# Editing a minibinder along the helices of a DUF2730 protein

The surface covered by the binder was a long, mostly helical stretch of a DUF2730 family protein from Methylobacterium, with aliphatic and aromatic patches interspersed with charged side chains. The 71-residue minibinder lay against it with two helices.

Target sequence: MDWGPLVTTAISAFAGIVGAFFTWLATRPKNKAEANAVEAQTELTSISGFQILVRELQAERVQLIQVIEKQGGQIEKQSAEIAKLRGVVSNLRSDLDDALAAWRRGEPAPPPKPRGNRA

Starting binder sequence: SEEDDAGLSPEERLLKLDLKNLAIVEILVDGAKEVKEIIKRAADGDPDEAAEEILAVTKAAIKDILKVLRW

Backbone model:
Amino acid sequence: MDWGPLVTTAISAFAGIVGAFFTWLATRPKNKAEANAVEAQTELTSISGFQILVRELQAERVQLIQVIEKQGGQIEKQSAEIAKLRGVVSNLRSDLDDALAAWRRGEPAPPPKPRGNRA
Amino acid sequence: SEEDDAGLSPEERLLKLDLKNLAIVEILVDGAKEVKEIIKRAADGDPDEAAEEILAVTKAAIKDILKVLRW
Repeated sequence: MDWGPLVTTAISAFAGIVGAFFTWLATRPKNKAEANAVEAQTELTSISGFQILVRELQAERVQLIQVIEKQGGQIEKQSAEIAKLRGVVSNLRSDLDDALAAWRRGEPAPPPKPRGNRA
Repeated sequence: SEEDDAGLSPEERLLKLDLKNLAIVEILVDGAKEVKEIIKRAADGDPDEAAEEILAVTKAAIKDILKVLRW
């Protein structure tokens, strides 16, 4: 999920509503209106600054997704290698069993079976 | 925090990061809803009191976002 547009929209909604209210308030006959509007602008600047921090969080999220995908790919590769090695061990055991059976009959061991293109 | 993250898998870190982003959005949306309600009541009330309430909501949202960033 791309959080950048969502956070930007939420900041804009919040800042827009608050900013519009204090802009309207500042146009009225003065009571405490200007002091509140100045303070609100300071706080809204702080909220807008959070966009930079959220951008950094999104960059970290992208990096974590890449790490997760890379680790998943390594697991798939290792599983395929294990399956291939199991096949090799099974074939070697079969060849050994054939050789042992021939030895018990007093015969020379048969040649290993060709296995290079098995699917 | 970074110290808590040291014991987390990449998947757990991703979940924690997504929860941070969700919490920030929720804080801002909830704050905007609260401000909207204050403005609605201000139509029948004292706008200076509404201004103080809206400032308090804004400051609380900033404080809550700062807390989330420290998770």

Nothing was measured in the lab: a prediction model supplied both the structures and the verdict on each edit. Every edit was made in the binder, and each variant was compared with the running best, initially the starting design.

## Helix 1 near the target's R61

E11->V + L14->W was predicted to bind far worse. Binder E11 had rested on target I68, and L14 against target R61, L64, I65 and I68. The variant could not be placed reliably. Tryptophan may have been too bulky, but neither edit was tested alone.

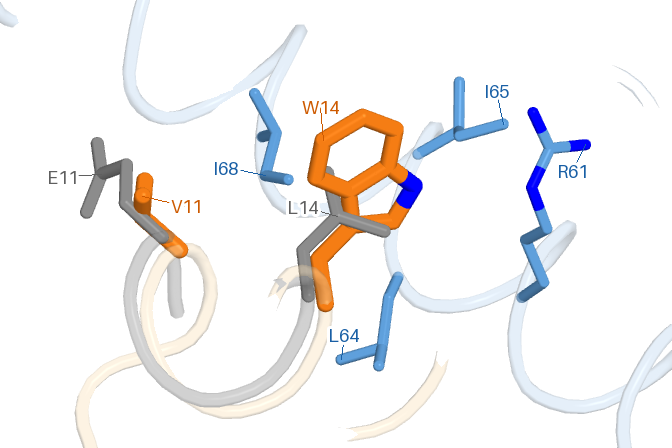
E11->V + L14->W near target R61, L64, I65 and I68, with old side chains gray, new ones orange and target residues blue. These views use one predicted model apiece and draw its polar contacts as dashes; only those that persist from model to model count as bonds in the text.

D18->Y also underperformed badly in silico. The aspartate had formed a salt bridge with target R61 and a hydrogen bond with target W3. Tyrosine removed the charge and added bulk, which may explain why no dependable binding mode emerged.

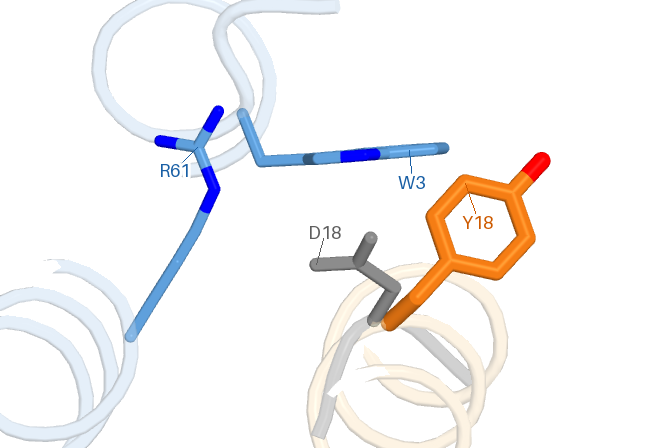
D18->Y beside target W3 and R61.

L17->I made no appreciable difference. Isoleucine kept the leucine's contacts with target E60 and R61 but lost target L57, suggesting that this contact was dispensable.

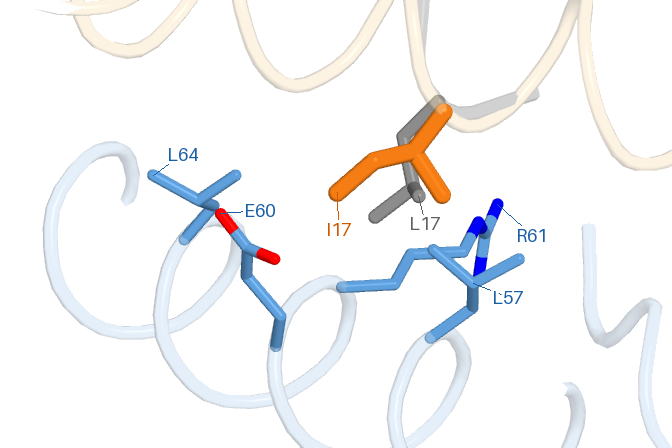
L17->I beside target L57, E60, R61 and L64.

D18->L + L22->S was expected to hurt severely, and the complex became uncertain. Leucine could not pair with target R61, while serine offered little to replace L22's packing on target W3. Either loss could have contributed.

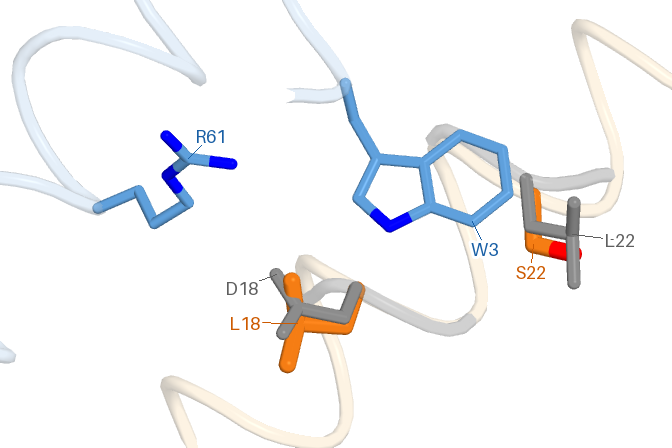
D18->L + L22->S near target W3 and R61.

## The aromatic patch and the binder's N-terminus

V57->I performed about the same as the running best. Both side chains only grazed target F14, so the extra carbon apparently had little to work with. Elsewhere, binder D48 came against target K32.

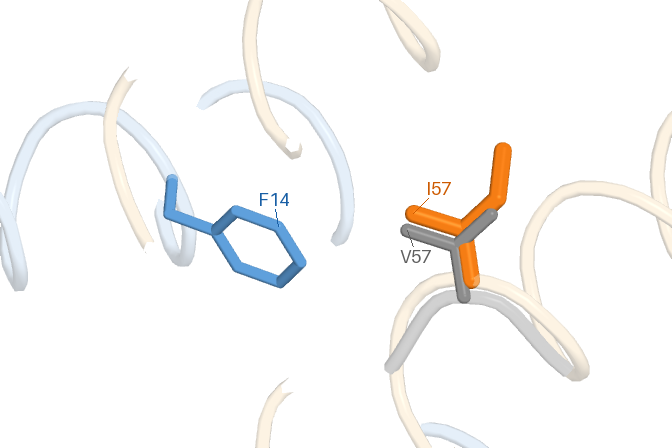
V57->I near target F14.

I39->L left predicted binding essentially unchanged. Isoleucine had touched target I17 and F21, whereas leucine touched only F21, a hint that reaching I17 from here was unnecessary.

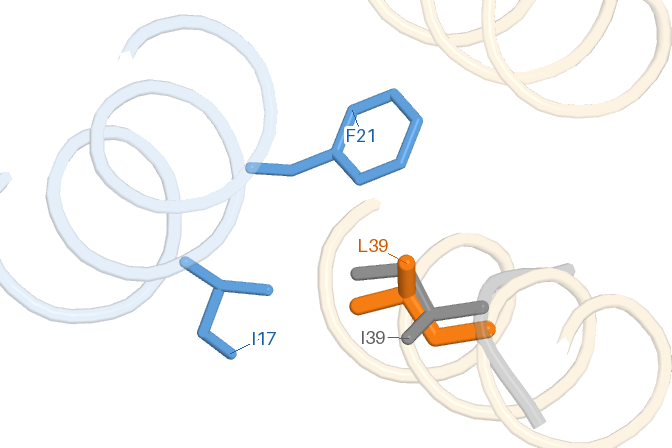
I39->L beside target I17 and F21.

E2->D was neutral too. This binder loop position kept its negative charge and had no lasting contact with the target in either form.

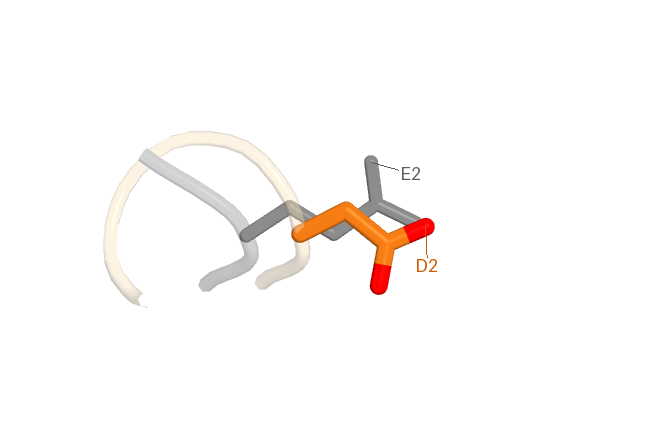
E2->D, with no target residue close enough to draw.

With N21->L + I54->Y, the binder underperformed by a wide margin in silico and had no trustworthy placement. N21 had lain on target W3, and I54 among target V18, F21 and F22. Tyrosine may have crowded that cluster, though the loss of the polar N21 could also have mattered.

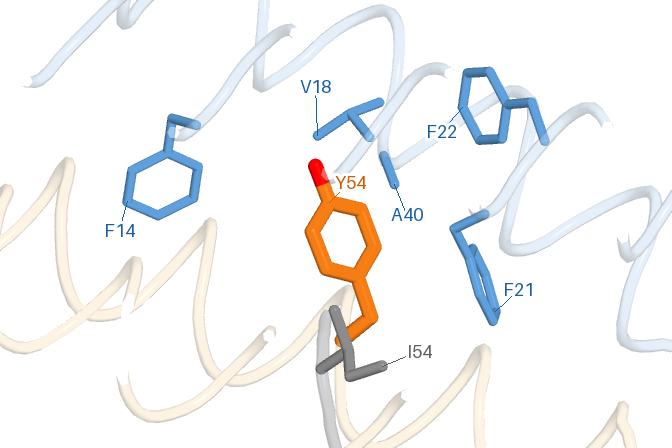
I54->Y among target F14, V18, F21, F22 and A40.

A32->V had no clear effect. Valine kept the alanine's contact with target F14 and also reached target A13, so there seemed to be room but no reward for filling it. The starting design remained the running best.

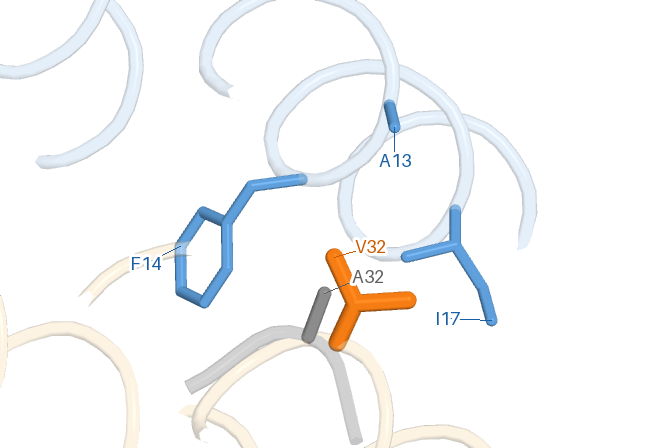
A32->V beside target A13, F14 and I17.

## Around the target's E43 and I47

I62->H was predicted to bind far better and became the running best. Isoleucine, on helix 2, had packed against target E43, I47 and F50. Histidine retained I47 and F50, added target S46, and hydrogen-bonded to E43. Its ring plausibly suited this mixed site by offering the carboxylate a partner while still covering the hydrophobic neighbors. Farther away, binder D48 gained a hydrogen bond to the backbone of target K32, and binder E52 lost its salt bridge to that lysine.

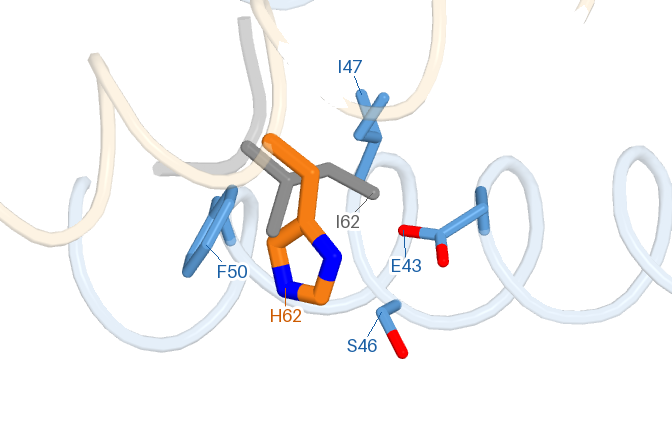
I62->H among target E43, S46, I47 and F50.

L28->F + P47->E came out level with the new running best. Phenylalanine added target I47 to the leucine's partners, A10, I11 and F14. Glutamate exchanged the proline's contact with target W24 for L25 and formed a salt bridge with target R28. These plausible gains brought no net benefit, and the pair was not kept.

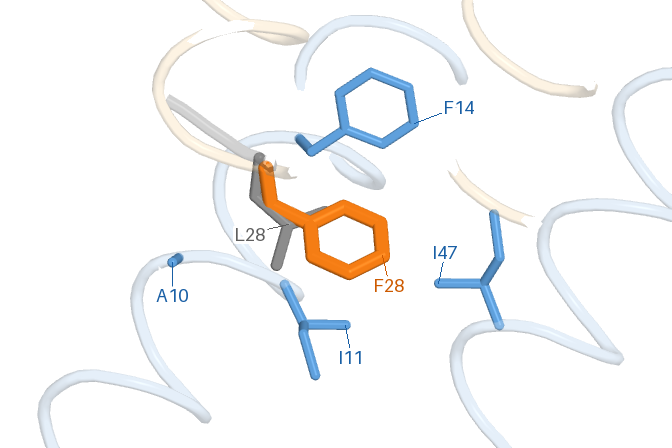
L28->F beside target A10, I11, F14 and I47.

## Helix 1 from the target's W3 to F21

D18->S underperformed heavily in silico. Serine lost the salt bridge to target R61 and the hydrogen bond to target W3, which it now only brushed. Since small, aromatic and aliphatic replacements had all appeared in much weaker predictions, the missing carboxylate was a likelier common cause than size.

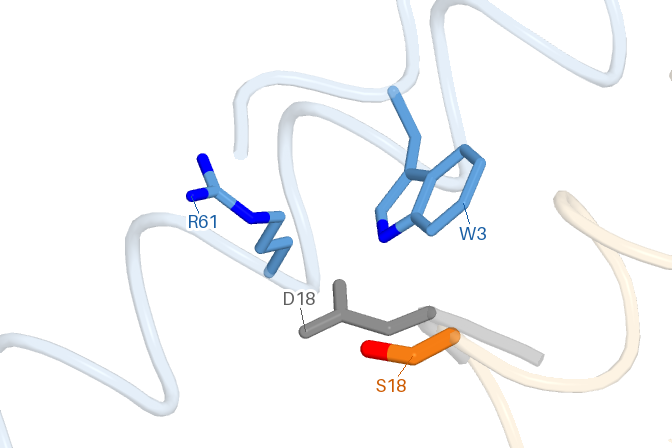
D18->S near target W3 and R61.

L22->R + I39->A outperformed the running best in silico, and both edits were carried forward. Arginine lay against target W3 as leucine had, and its charged group might interact favorably with the aromatic ring. Alanine kept target F21 but gave up I17. Neither edit was isolated, so the credit could not be divided. Binder D18 lost its hold on target W3 but kept its salt bridge, suggesting that R61 was its more important partner.

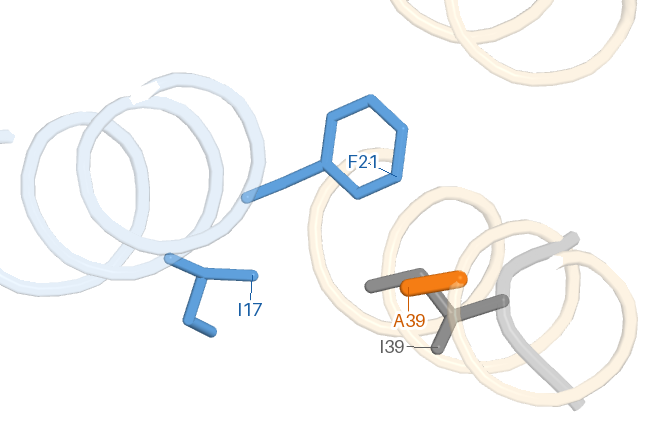
I39->A beside target I17 and F21.

## The target's loop and the middle of helix 1

D48->Q neither helped nor hurt in the prediction. The aspartate had hydrogen-bonded to the backbone of target K32, and glutamine bonded to that of target A33 instead. One backbone contact apparently stood in for the other.

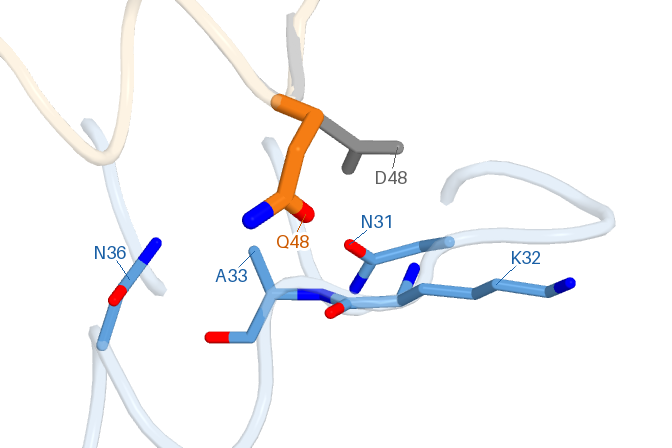
D48->Q near target N31, K32, A33 and N36.

N21->Q left the prediction about where it was. The longer amide kept target W3 and V7, reached target L57 and hydrogen-bonded to target Q58. Binder D5 also came near the like-charged target E60, which may have offset any gain.

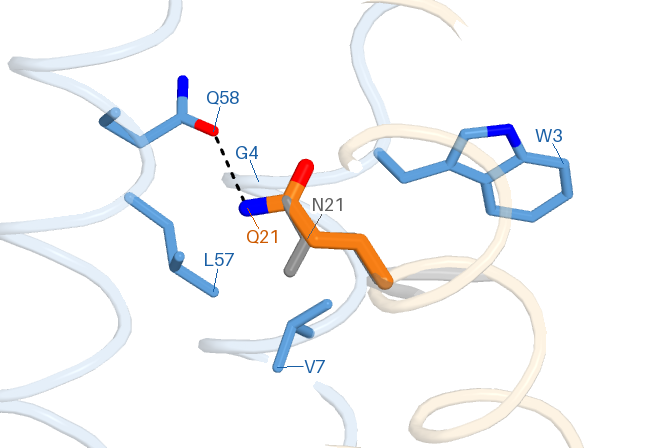
N21->Q among target W3, G4, V7, L57 and Q58.

## Along helix 2

I54->L + L66->F was predicted to bind worse. Leucine kept target V18 and F21 but traded F22 for A40, while phenylalanine met target F50 just as L66 had. Nearby packing shifted, with binder V35 leaving target V18 and binder A50 leaving target F21. A poorer fit in that cluster was possible, but the edits were not separated.

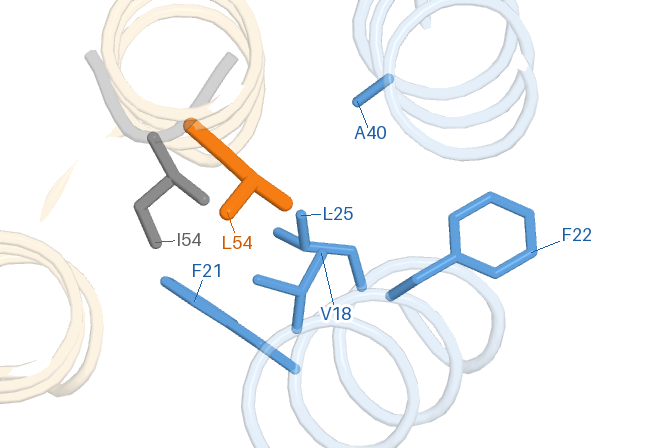
I54->L among target V18, F21, F22, L25 and A40.

D48->Y was expected to hurt. Tyrosine spread across target L25, K30, N31, K32 and A33, and the backbone hydrogen bond moved from K32 to K30. Binder A39 meanwhile lost target F21. Because uncharged glutamine had been tolerated here, the ring's bulk seemed a likelier cause than the lost charge.

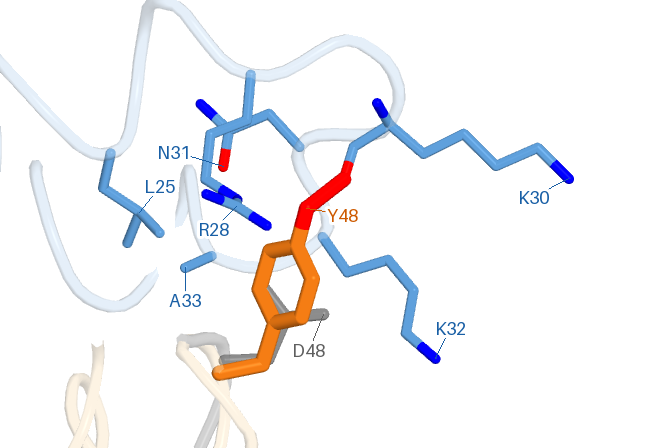
D48->Y against target L25, R28 and K30 to A33.

H62->I underperformed the running best in silico. Restoring isoleucine preserved packing on target I47 and F50 but removed the S46 contact and the hydrogen bond to E43. This supported the value of histidine even with binder R22 and A39 in place.

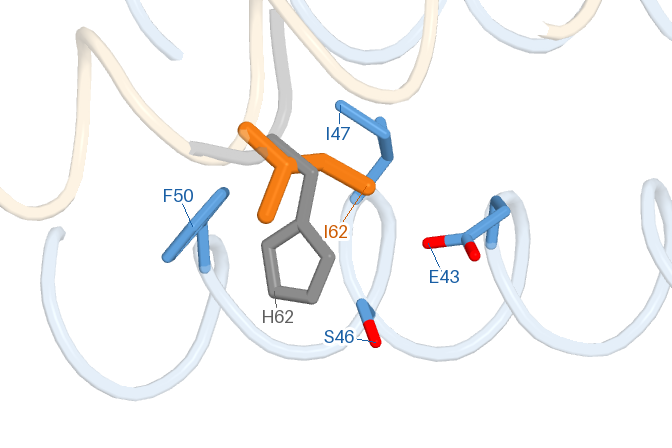
H62->I among target E43, S46, I47 and F50.

## The start of helix 1

P10->E + L14->M was predicted to bind far worse. Glutamate added target L64 to the proline's partners, V67 and I68. Methionine added target L64 and I65 to R61 and I68, and binder R13 gained a salt bridge with target E60. These contacts did not explain the drop. A charge against a hydrophobic patch, or greater flexibility, might have been costly.

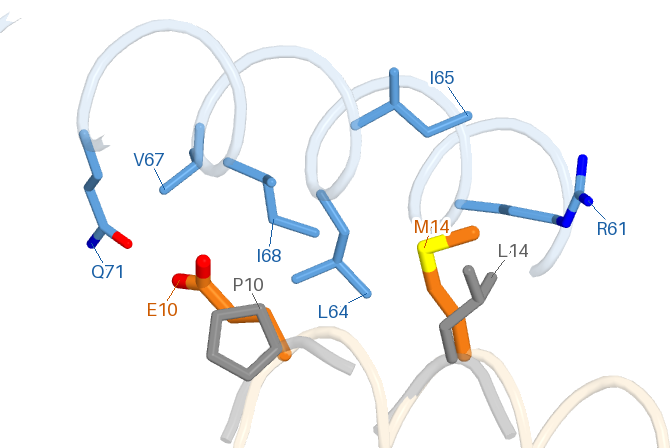
P10->E + L14->M near target R61, L64, I65, V67, I68 and Q71.

## What the target favored

The best design overall carried L22->R + I39->A + I62->H. It was predicted to bind far better than the starting design, with a confidently modelled interface.

Its sequence: SEEDDAGLSPEERLLKLDLKNRAIVEILVDGAKEVKEIAKRAADGDPDEAAEEILAVTKAAHKDILKVLRW

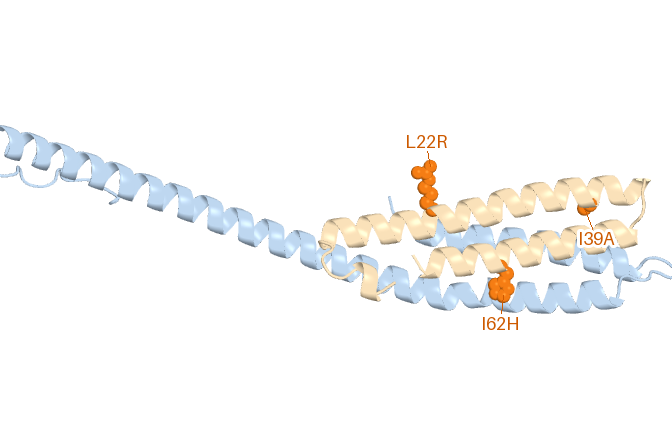
The whole final complex, with the target pale blue, the binder pale orange and side chains that differ from the start as orange spheres.

The predictions most clearly favored two polar side chains on the binder: aspartate at 18, paired with target R61, and histidine at 62, bonded to target E43 while covering I47 and F50. Arginine at 22 and alanine at 39 were favored as a pair.

Hydrophobic packing carried much of the remaining modelled interface. Binder P10 and L14 sat by target I68, V25 and L28 along target W3 to F14, I54 in the target's V18, F21 and F22 cluster, and I65, L66 and L69 on target F50. Every variant that altered binder L14 or I54 did worse in silico, though always with a second edit, so keeping both was the cautious choice.

The predictions argued against removing the charge at binder position 18, returning 62 to isoleucine, or replacing the aspartate at 48 with something as bulky as tyrosine. Conservative changes at binder positions 2, 17, 21, 32 and 57 were tolerated without benefit, and additional contacts alone did not reliably improve predicted binding.